# Shaping a nanobody against an acyl-CoA thioesterase

The target is an acyl-CoA thioesterase from Bacillales, a type of enzyme that hydrolyses the thioester bond of acyl-CoA. The site of interest joins its N-terminal strand to a nearby helix and the loop that follows. The binder is a nanobody of 112 residues.

Target sequence: MAYSETTIEVRYAETDQMGVVYHANYLAWLEIGRKNFMDDLHLSYYEMEQEGYFMPVLDVSLHYVSPLRYGQNAVVRTWLKGYDGIRTIYGYEVRIEKTGHIALIGETKHACVRKDNFKPVAMRRVLKKWDNKYQELIKAGSEG

Starting nanobody: EVQLVESGGGLVQAGGSLRLSCVASGILTRHNRLAWYRQPPGNERDWVATITALLIDYADSVKGRFTVSRDNAKNTLYLQMNSLEPEDTATYYCWDSRRKIWGQGTLVTVSS

This is the structural model for those sequences.
Amino acid sequence: MAYSETTIEVRYAETDQMGVVYHANYLAWLEIGRKNFMDDLHLSYYEMEQEGYFMPVLDVSLHYVSPLRYGQNAVVRTWLKGYDGIRTIYGYEVRIEKTGHIALIGETKHACVRKDNFKPVAMRRVLKKWDNKYQELIKAGSEG
Amino acid sequence: EVQLVESGGGLVQAGGSLRLSCVASGILTRHNRLAWYRQPPGNERDWVATITALLIDYADSVKGRFTVSRDNAKNTLYLQMNSLEPEDTATYYCWDSRRKIWGQGTLVTVSS
Repeated sequence: MAYSETTIEVRYAETDQMGVVYHANYLAWLEIGRKNFMDDLHLSYYEMEQEGYFMPVLDVSLHYVSPLRYGQNAVVRTWLKGYDGIRTIYGYEVRIEKTGHIALIGETKHACVRKDNFKPVAMRRVLKKWDNKYQELIKAGSEG
Repeated sequence: EVQLVESGGGLVQAGGSLRLSCVASGILTRHNRLAWYRQPPGNERDWVATITALLIDYADSVKGRFTVSRDNAKNTLYLQMNSLEPEDTATYYCWDSRRKIWGQGTLVTVSS
């Protein structure tokens, strides 16, 4: 399975009263991982938006396994979990860098919309560069 | 702090080949996003090639002539340049996009 990894240093401001990363701050880390995954494919939200489209998040699913704390580094692993030309599903795994223990397992679901009216469109019809690369990734992963 | 050091530049005749190396002082993994750029005399830096965990890509002007690769055990990024042309004359830089670090550059001169 093709994936990208991003290392994130836990900042003091990202922790809460319990001394652990506040649960909502993981979402920002997943976004960084998703951006870097797209960067690794030479894809970007900026280019998509210049072509007249947005890629909003429709669903987020997070499972918190163990905490991360200030002083640790997190490794965000991101991959394309599902793609059918219309909907995109990213998978995520956040690990504590030093121990390798899983901190979080996540999934986000996305759709492509027109920038001017937020009406949905099929990515396979309007964003050929993205469609070609994501179809290749899903095809390569279907045997494994 | 991580540093990148290029080597392998020099004077070569048109049609010749060179292999450039970029050695990182820190650990490289397949997940580093690494690239080669070049700066012709008096011009801006131009993108040449990128290698990531997911793809390898080249500028149109070098496709089929240049090959990028890496050896993570040696913390080294390579650029194999074949069928060199005078227009390939430039200072070549390696770039780590996630650390935002440039190397010092290595000069390649292609004579006609």

Residues are numbered sequentially along each chain, not by an antibody scheme. All structures and binding effects here are computed rather than measured. Each design alters the incumbent, the best nanobody so far, and is compared with it.

## CDR1 and CDR3 at the strand and helix

Design 1 combines His31Arg in CDR1 with Arg98Asn in CDR3. His31 lies against the target's Tyr3, Ser4 and Glu5. Arg98 rests on the target's Asn36, hydrogen-bonds to its backbone and forms a salt bridge with Asp40. With both changes present, the binder's hold on the target is predicted to loosen. No reliable bound structure emerges. Asparagine cannot supply the salt bridge, which is a plausible cost, but neither change is tested alone.

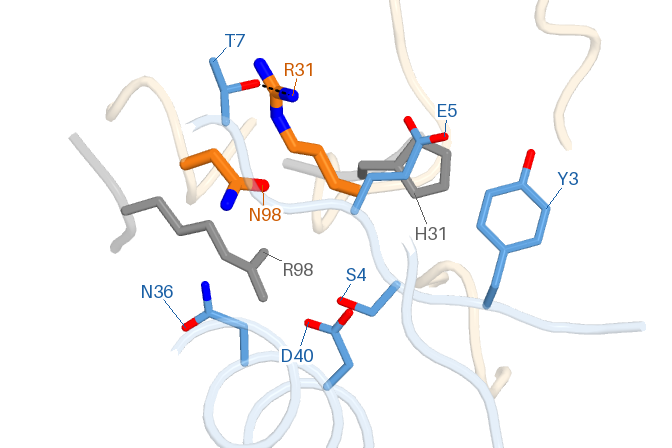
His31Arg and Arg98Asn near target Tyr3, Glu5, Asn36 and Asp40, with old side chains gray, new ones orange and target residues blue. In every panel, a dashed line is a polar contact in that particular model; the discussion ignores those that don't recur across predictions.

## CDR2 around the end of the helix

Design 2 makes Leu54Met and Leu55Thr. Leu54 nestles among the target's Ala2, Tyr3, Phe37, Asp40 and Leu41, while Leu55 covers Asp40, Leu41 and His42. What the pair produces is weaker predicted binding. The nanobody's placement becomes uncertain. Methionine is more flexible than leucine and threonine smaller and more polar, so either could spoil a snug hydrophobic fit.

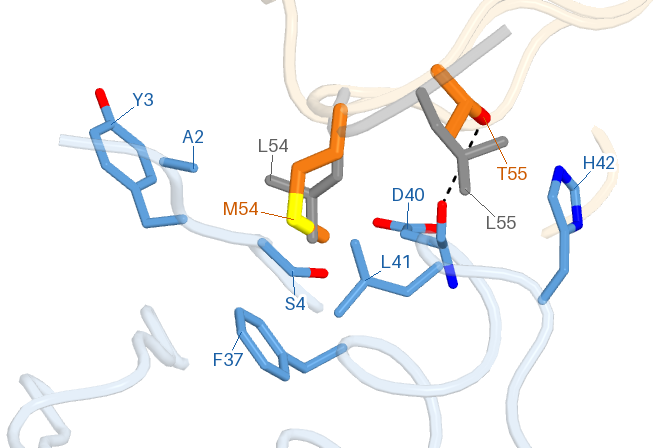
Leu54Met and Leu55Thr with target Tyr3, Phe37, Leu41 and His42.

Design 3 makes only Leu54Ile, in the same largely nonpolar pocket by the target's Phe37. The computed effect on binding is negative, and the complex cannot be modelled with confidence. Isoleucine matches leucine in size but branches closer to the backbone, so the pocket appears to select for shape as well as hydrophobicity.

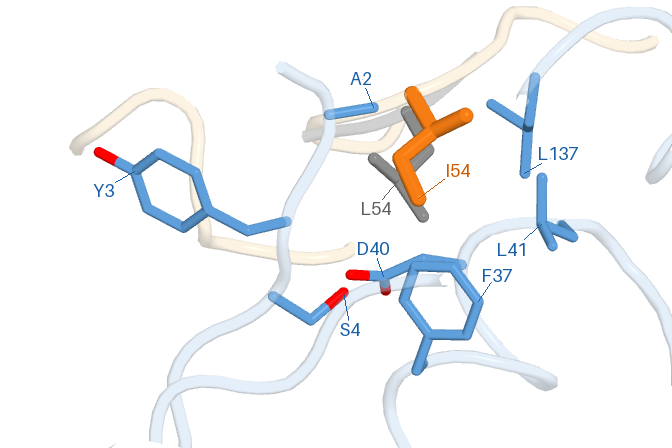
Leu54Ile among target Ala2, Tyr3, Phe37 and Leu41.

Design 4 pairs Leu55Phe with Asp57Glu. Both original residues touch the target's His42, and Leu55 also meets Asp40 and Leu41. For this binder, the combination is predicted to hinder binding. It yields no dependable arrangement of the chains. Both replacements are larger, so crowding is possible, though their effects cannot be separated.

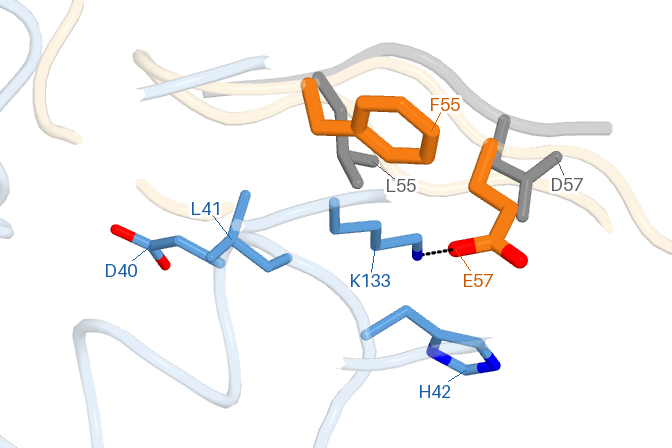
Leu55Phe and Asp57Glu near target Asp40, Leu41, His42 and Lys133.

Design 5 makes Thr52Ile. The threonine sits against the target's Asp40 and hydrogen-bonds to its backbone. Per the model, the change impairs recognition of the target, and no trustworthy docking remains. Isoleucine adds bulk and lacks a hydroxyl, so it probably forfeits the hydrogen bond.

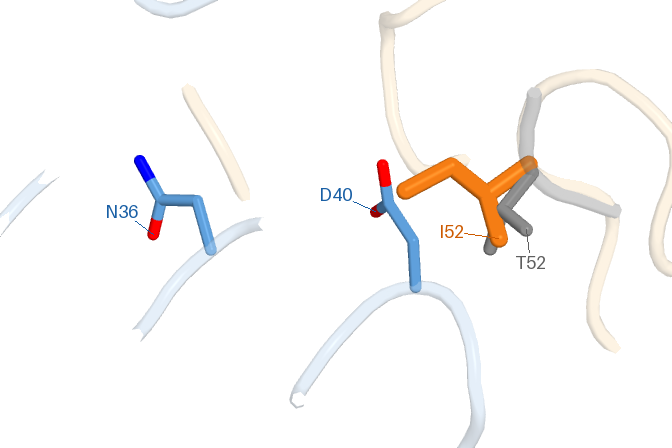
Thr52Ile laid onto the earlier design's pose, with target Asn36 and Asp40.

Design 6 combines Thr52Val with Ala53Val. Beside Thr52 and its bond to the target's Asp40, Ala53 only grazes Tyr3 and Asp40. Introduce both valines and the result is a predicted decline in binding, again without a convincing complex. Valine is nearly threonine's shape with a methyl in place of the hydroxyl. This suggests that the hydroxyl matters, although Ala53Val may contribute.

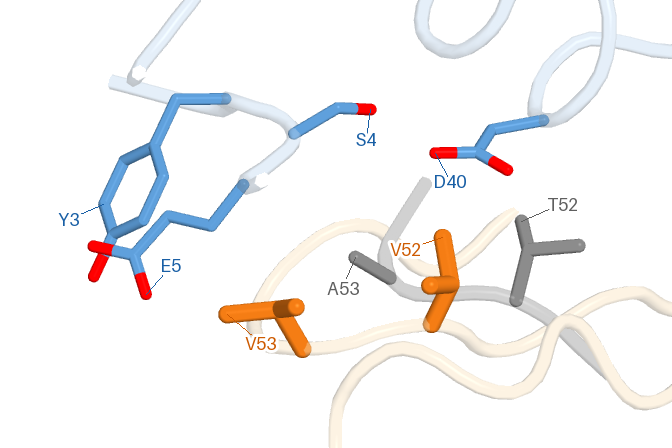
Thr52Val and Ala53Val near target Tyr3, Ser4, Glu5 and Asp40.

Design 7 makes Thr52Tyr, again replacing the residue bonded to the backbone of the target's Asp40. With tyrosine present, the binder's hold is expected to loosen, and its position is unresolved. Tyrosine has a hydroxyl, but carries it beyond a large ring, probably too far out to serve the same partner.

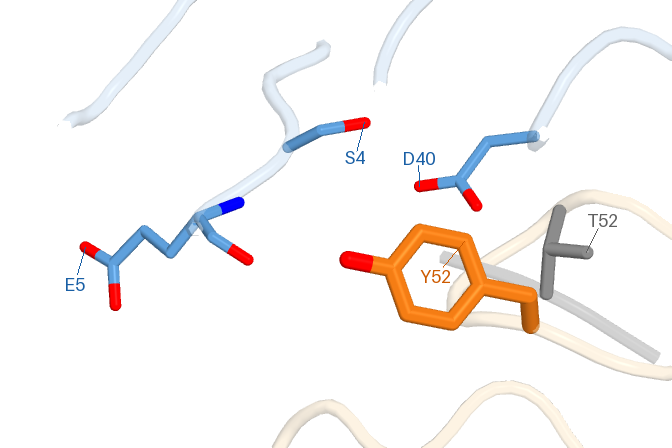
Thr52Tyr laid onto the earlier design's pose, with target Ser4, Glu5 and Asp40.

## CDR1 and CDR2 beside the acidic pair

Design 8 joins Arg33Gly in CDR1 to Ala53Ile in CDR2. Arg33 hydrogen-bonds to the backbone of the target's Asp39, and Ala53 lightly touches Tyr3 and Asp40. What these changes produce is tighter predicted binding, and this design becomes the incumbent.

Gly33 makes no lasting contact, and Ile53 merely brushes the target's Tyr3, Ser4 and Asp40. Elsewhere, the binder's Arg98 gains a hydrogen bond to the backbone of the target's Glu5, and its Lys100 approaches the like-charged Lys35. The binder's His31 loses its packing with the target's Ser4, and its Thr50 and Leu55 lose theirs with His42. The contacts at the changed positions do not explain the gain; removing a long side chain may let the loops settle differently.

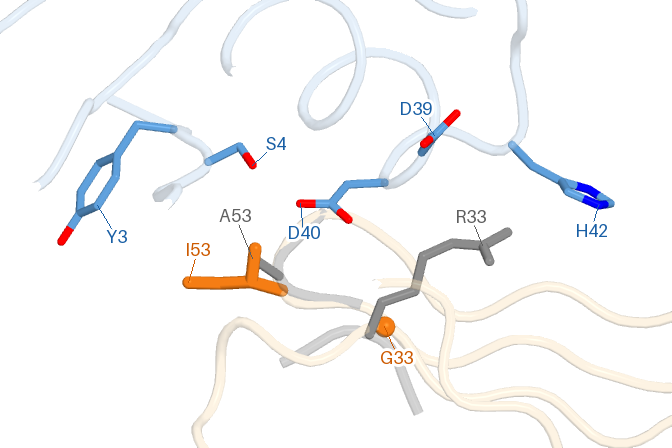
Arg33Gly and Ala53Ile with target Tyr3, Ser4, Asp39 and Asp40.

Design 9 makes Gly33Arg, returning arginine to a position that now has no persistent target contact, while keeping Ile53. The computed effect on binding is strongly negative, and confidence in the complex is lost. Ile53 alone therefore cannot account for the preceding gain. In its presence glycine is much preferred to arginine, perhaps because it leaves room.

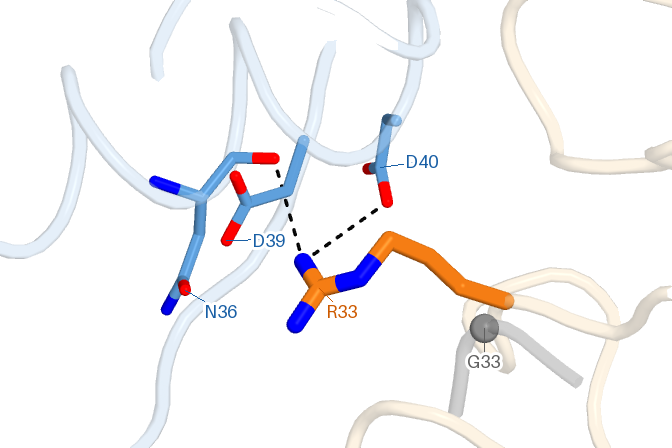
Gly33Arg near target Asn36, Asp39 and Asp40.

## The CDR2 pocket and backbone contact

Design 10 makes Leu54Ile in the new incumbent, where Leu54 still contacts the target's Ala2, Tyr3, Phe37, Asp40 and Leu41. For this binder, the change is predicted to hinder binding severely. No credible bound structure results. The same preference in two backgrounds strengthens the inference that leucine's shape suits this pocket.

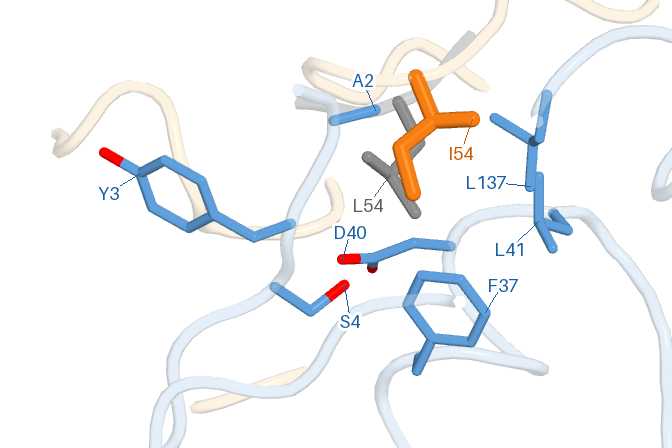
Leu54Ile with target Ala2, Tyr3, Phe37, Asp40 and Leu41.

Design 11 makes Thr52Arg, where threonine still packs and hydrogen-bonds against the target's Asp40. Per the model, arginine greatly impairs recognition, leaving the nanobody without a well-defined position. A positive charge might seem suited to the target's Asp39 and Asp40, but the existing bond is to backbone at close range, where so long a side chain probably cannot fit.

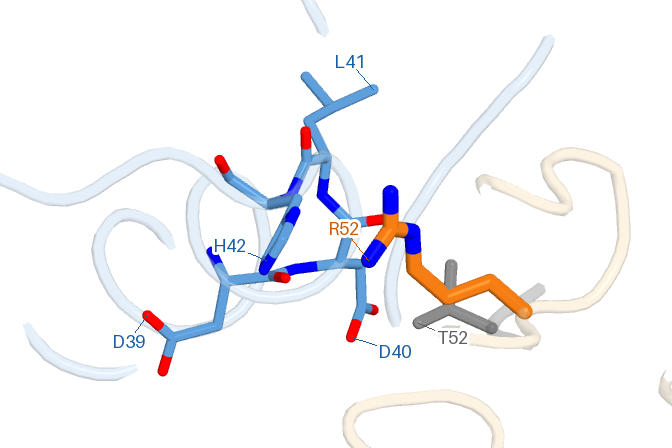
Thr52Arg laid onto the earlier design's pose, with target Asp39, Asp40, Leu41 and His42.

Design 12 makes Thr52Ser at the same contact with the target's Asp40. Introduce serine and the result is a large improvement in predicted binding, so this design becomes the incumbent. Ser52 keeps both the backbone hydrogen bond and the packing, so these contacts alone do not explain the gain. Serine retains the hydroxyl while shedding a methyl group, which may ease a tight fit. That reading agrees with the poorer results for larger or nonpolar replacements.

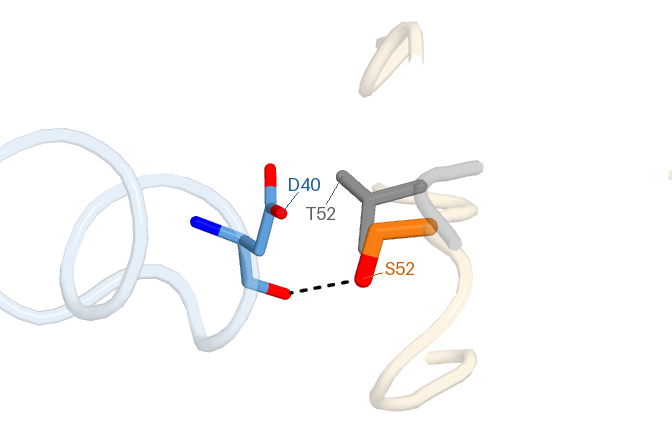
Thr52Ser beside target Asp40.

## CDR2 along the target's helix and loop

Design 13 combines Leu54Ile with Leu55Ser. Leu54 occupies its usual pocket, and Leu55 now lies against the target's Leu41 and Lys133. With both changes present, the binder's hold is predicted to loosen. Ile54 packs only against the target's Leu41, Ser55 has no stable contact, and the binder's Arg30 loses a hydrogen bond to the target's Tyr3. Reduced hydrophobic burial is the likely cost, although the share due to Ser55 is unknown.

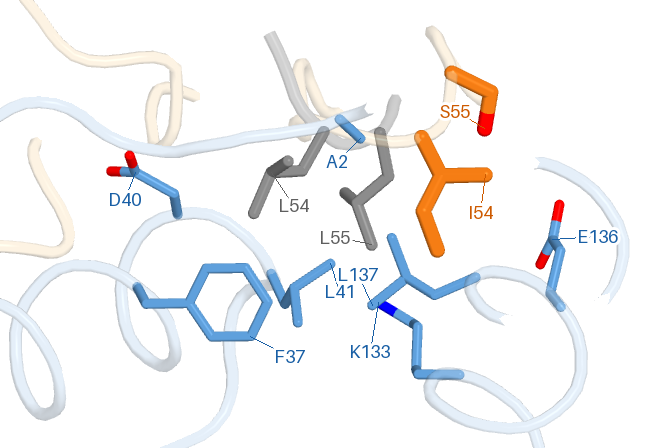
Leu54Ile and Leu55Ser with target Phe37, Asp40, Leu41 and Lys133.

Design 14 pairs Thr50Ile with Ser52His. Thr50 only skims the target's Asp40 and His42, while Ser52 holds the bond to the Asp40 backbone. What the pair produces is much weaker predicted binding, with no reliable placement. A histidine ring may be too bulky for position 52, but this design alone cannot separate the changes.

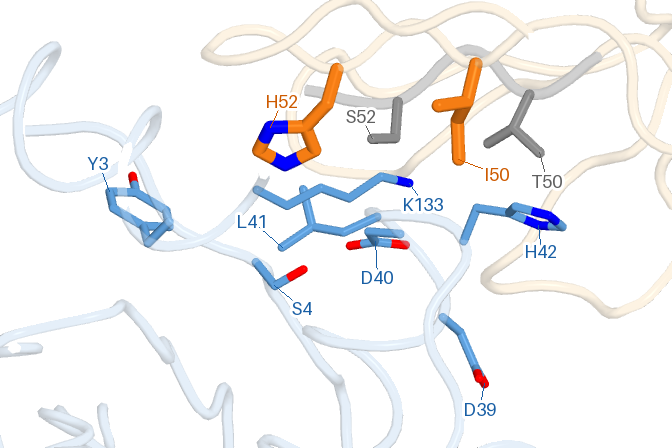
Thr50Ile and Ser52His near target Asp39, Asp40, Leu41 and His42.

Design 15 makes Thr50Ile alone, replacing the threonine that lies just within reach of the target's Asp40 and His42. The computed effect on binding is positive, and this design becomes the incumbent. Ile50 packs against both residues, suggesting that its larger nonpolar side chain fills a gap. The gain comes even though the binder's Leu55 loses its packing, and Asp57 its salt bridge, with the target's Lys133. It also points to histidine as the cause of the preceding decline.

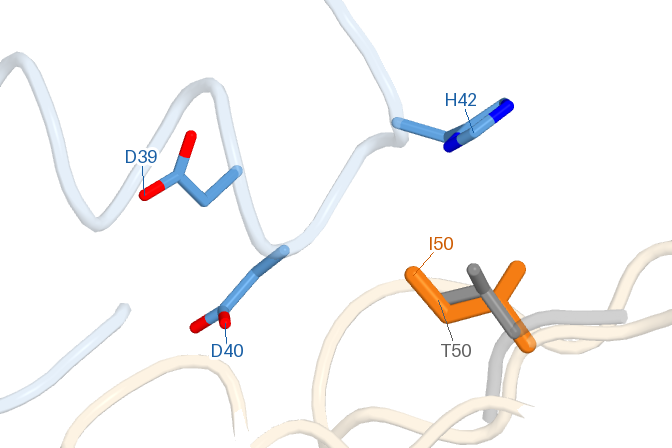
Thr50Ile with target Asp39, Asp40 and His42.

## The interface as a whole

The best design overall is design 15, carrying Arg33Gly, Thr50Ile, Ser52 in place of threonine, and Ala53Ile. Its predicted binding is far better than that of the starting nanobody, and its interface is modelled with moderate confidence.

Final nanobody: EVQLVESGGGLVQAGGSLRLSCVASGILTRHNGLAWYRQPPGNERDWVAIISILLIDYADSVKGRFTVSRDNAKNTLYLQMNSLEPEDTATYYCWDSRRKIWGQGTLVTVSS

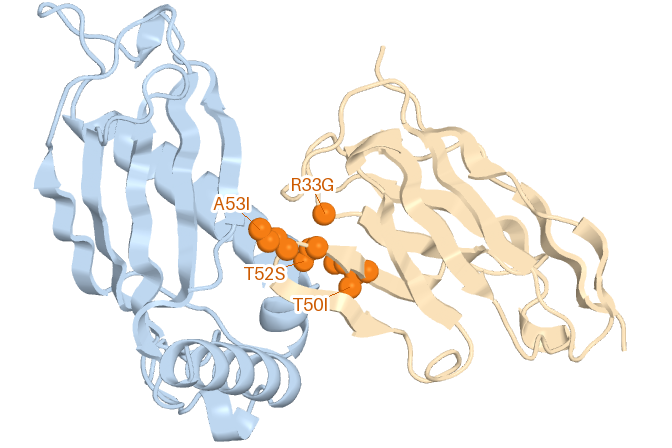
The final complex, with the target pale blue, the binder pale orange and side chains that differ from the start as orange spheres.

The predictions favor a CDR2 fitted closely around the target's Asp40. Binder position 52 is best served by serine, a small hydroxyl side chain that bonds to the target backbone. Position 54 favors leucine in the pocket by the target's Tyr3, Phe37 and Leu41, with the binder's Leu55 alongside. Position 50 favors isoleucine against the target's Asp40 and His42, and the framework's Trp47 also meets His42. Glycine is preferred to arginine at binder position 33, at least alongside Ile53, whose own contribution is unresolved.

Polar contacts complete the modelled interface, though none is tested singly. The binder's Arg30 and His31 hydrogen-bond to the target's Tyr3 and Glu5, respectively. Its Arg98 bonds to the Glu5 backbone and forms a salt bridge with Asp40, while its Lys100 pairs with the target's Asp39 despite lying near Lys35.

The predictions disfavor bulky or nonpolar side chains at binder position 52, isoleucine at 54 and a return to arginine at 33. More tentatively, because these positions change only in pairs, they favor keeping His31, Leu55, Asp57 and Arg98.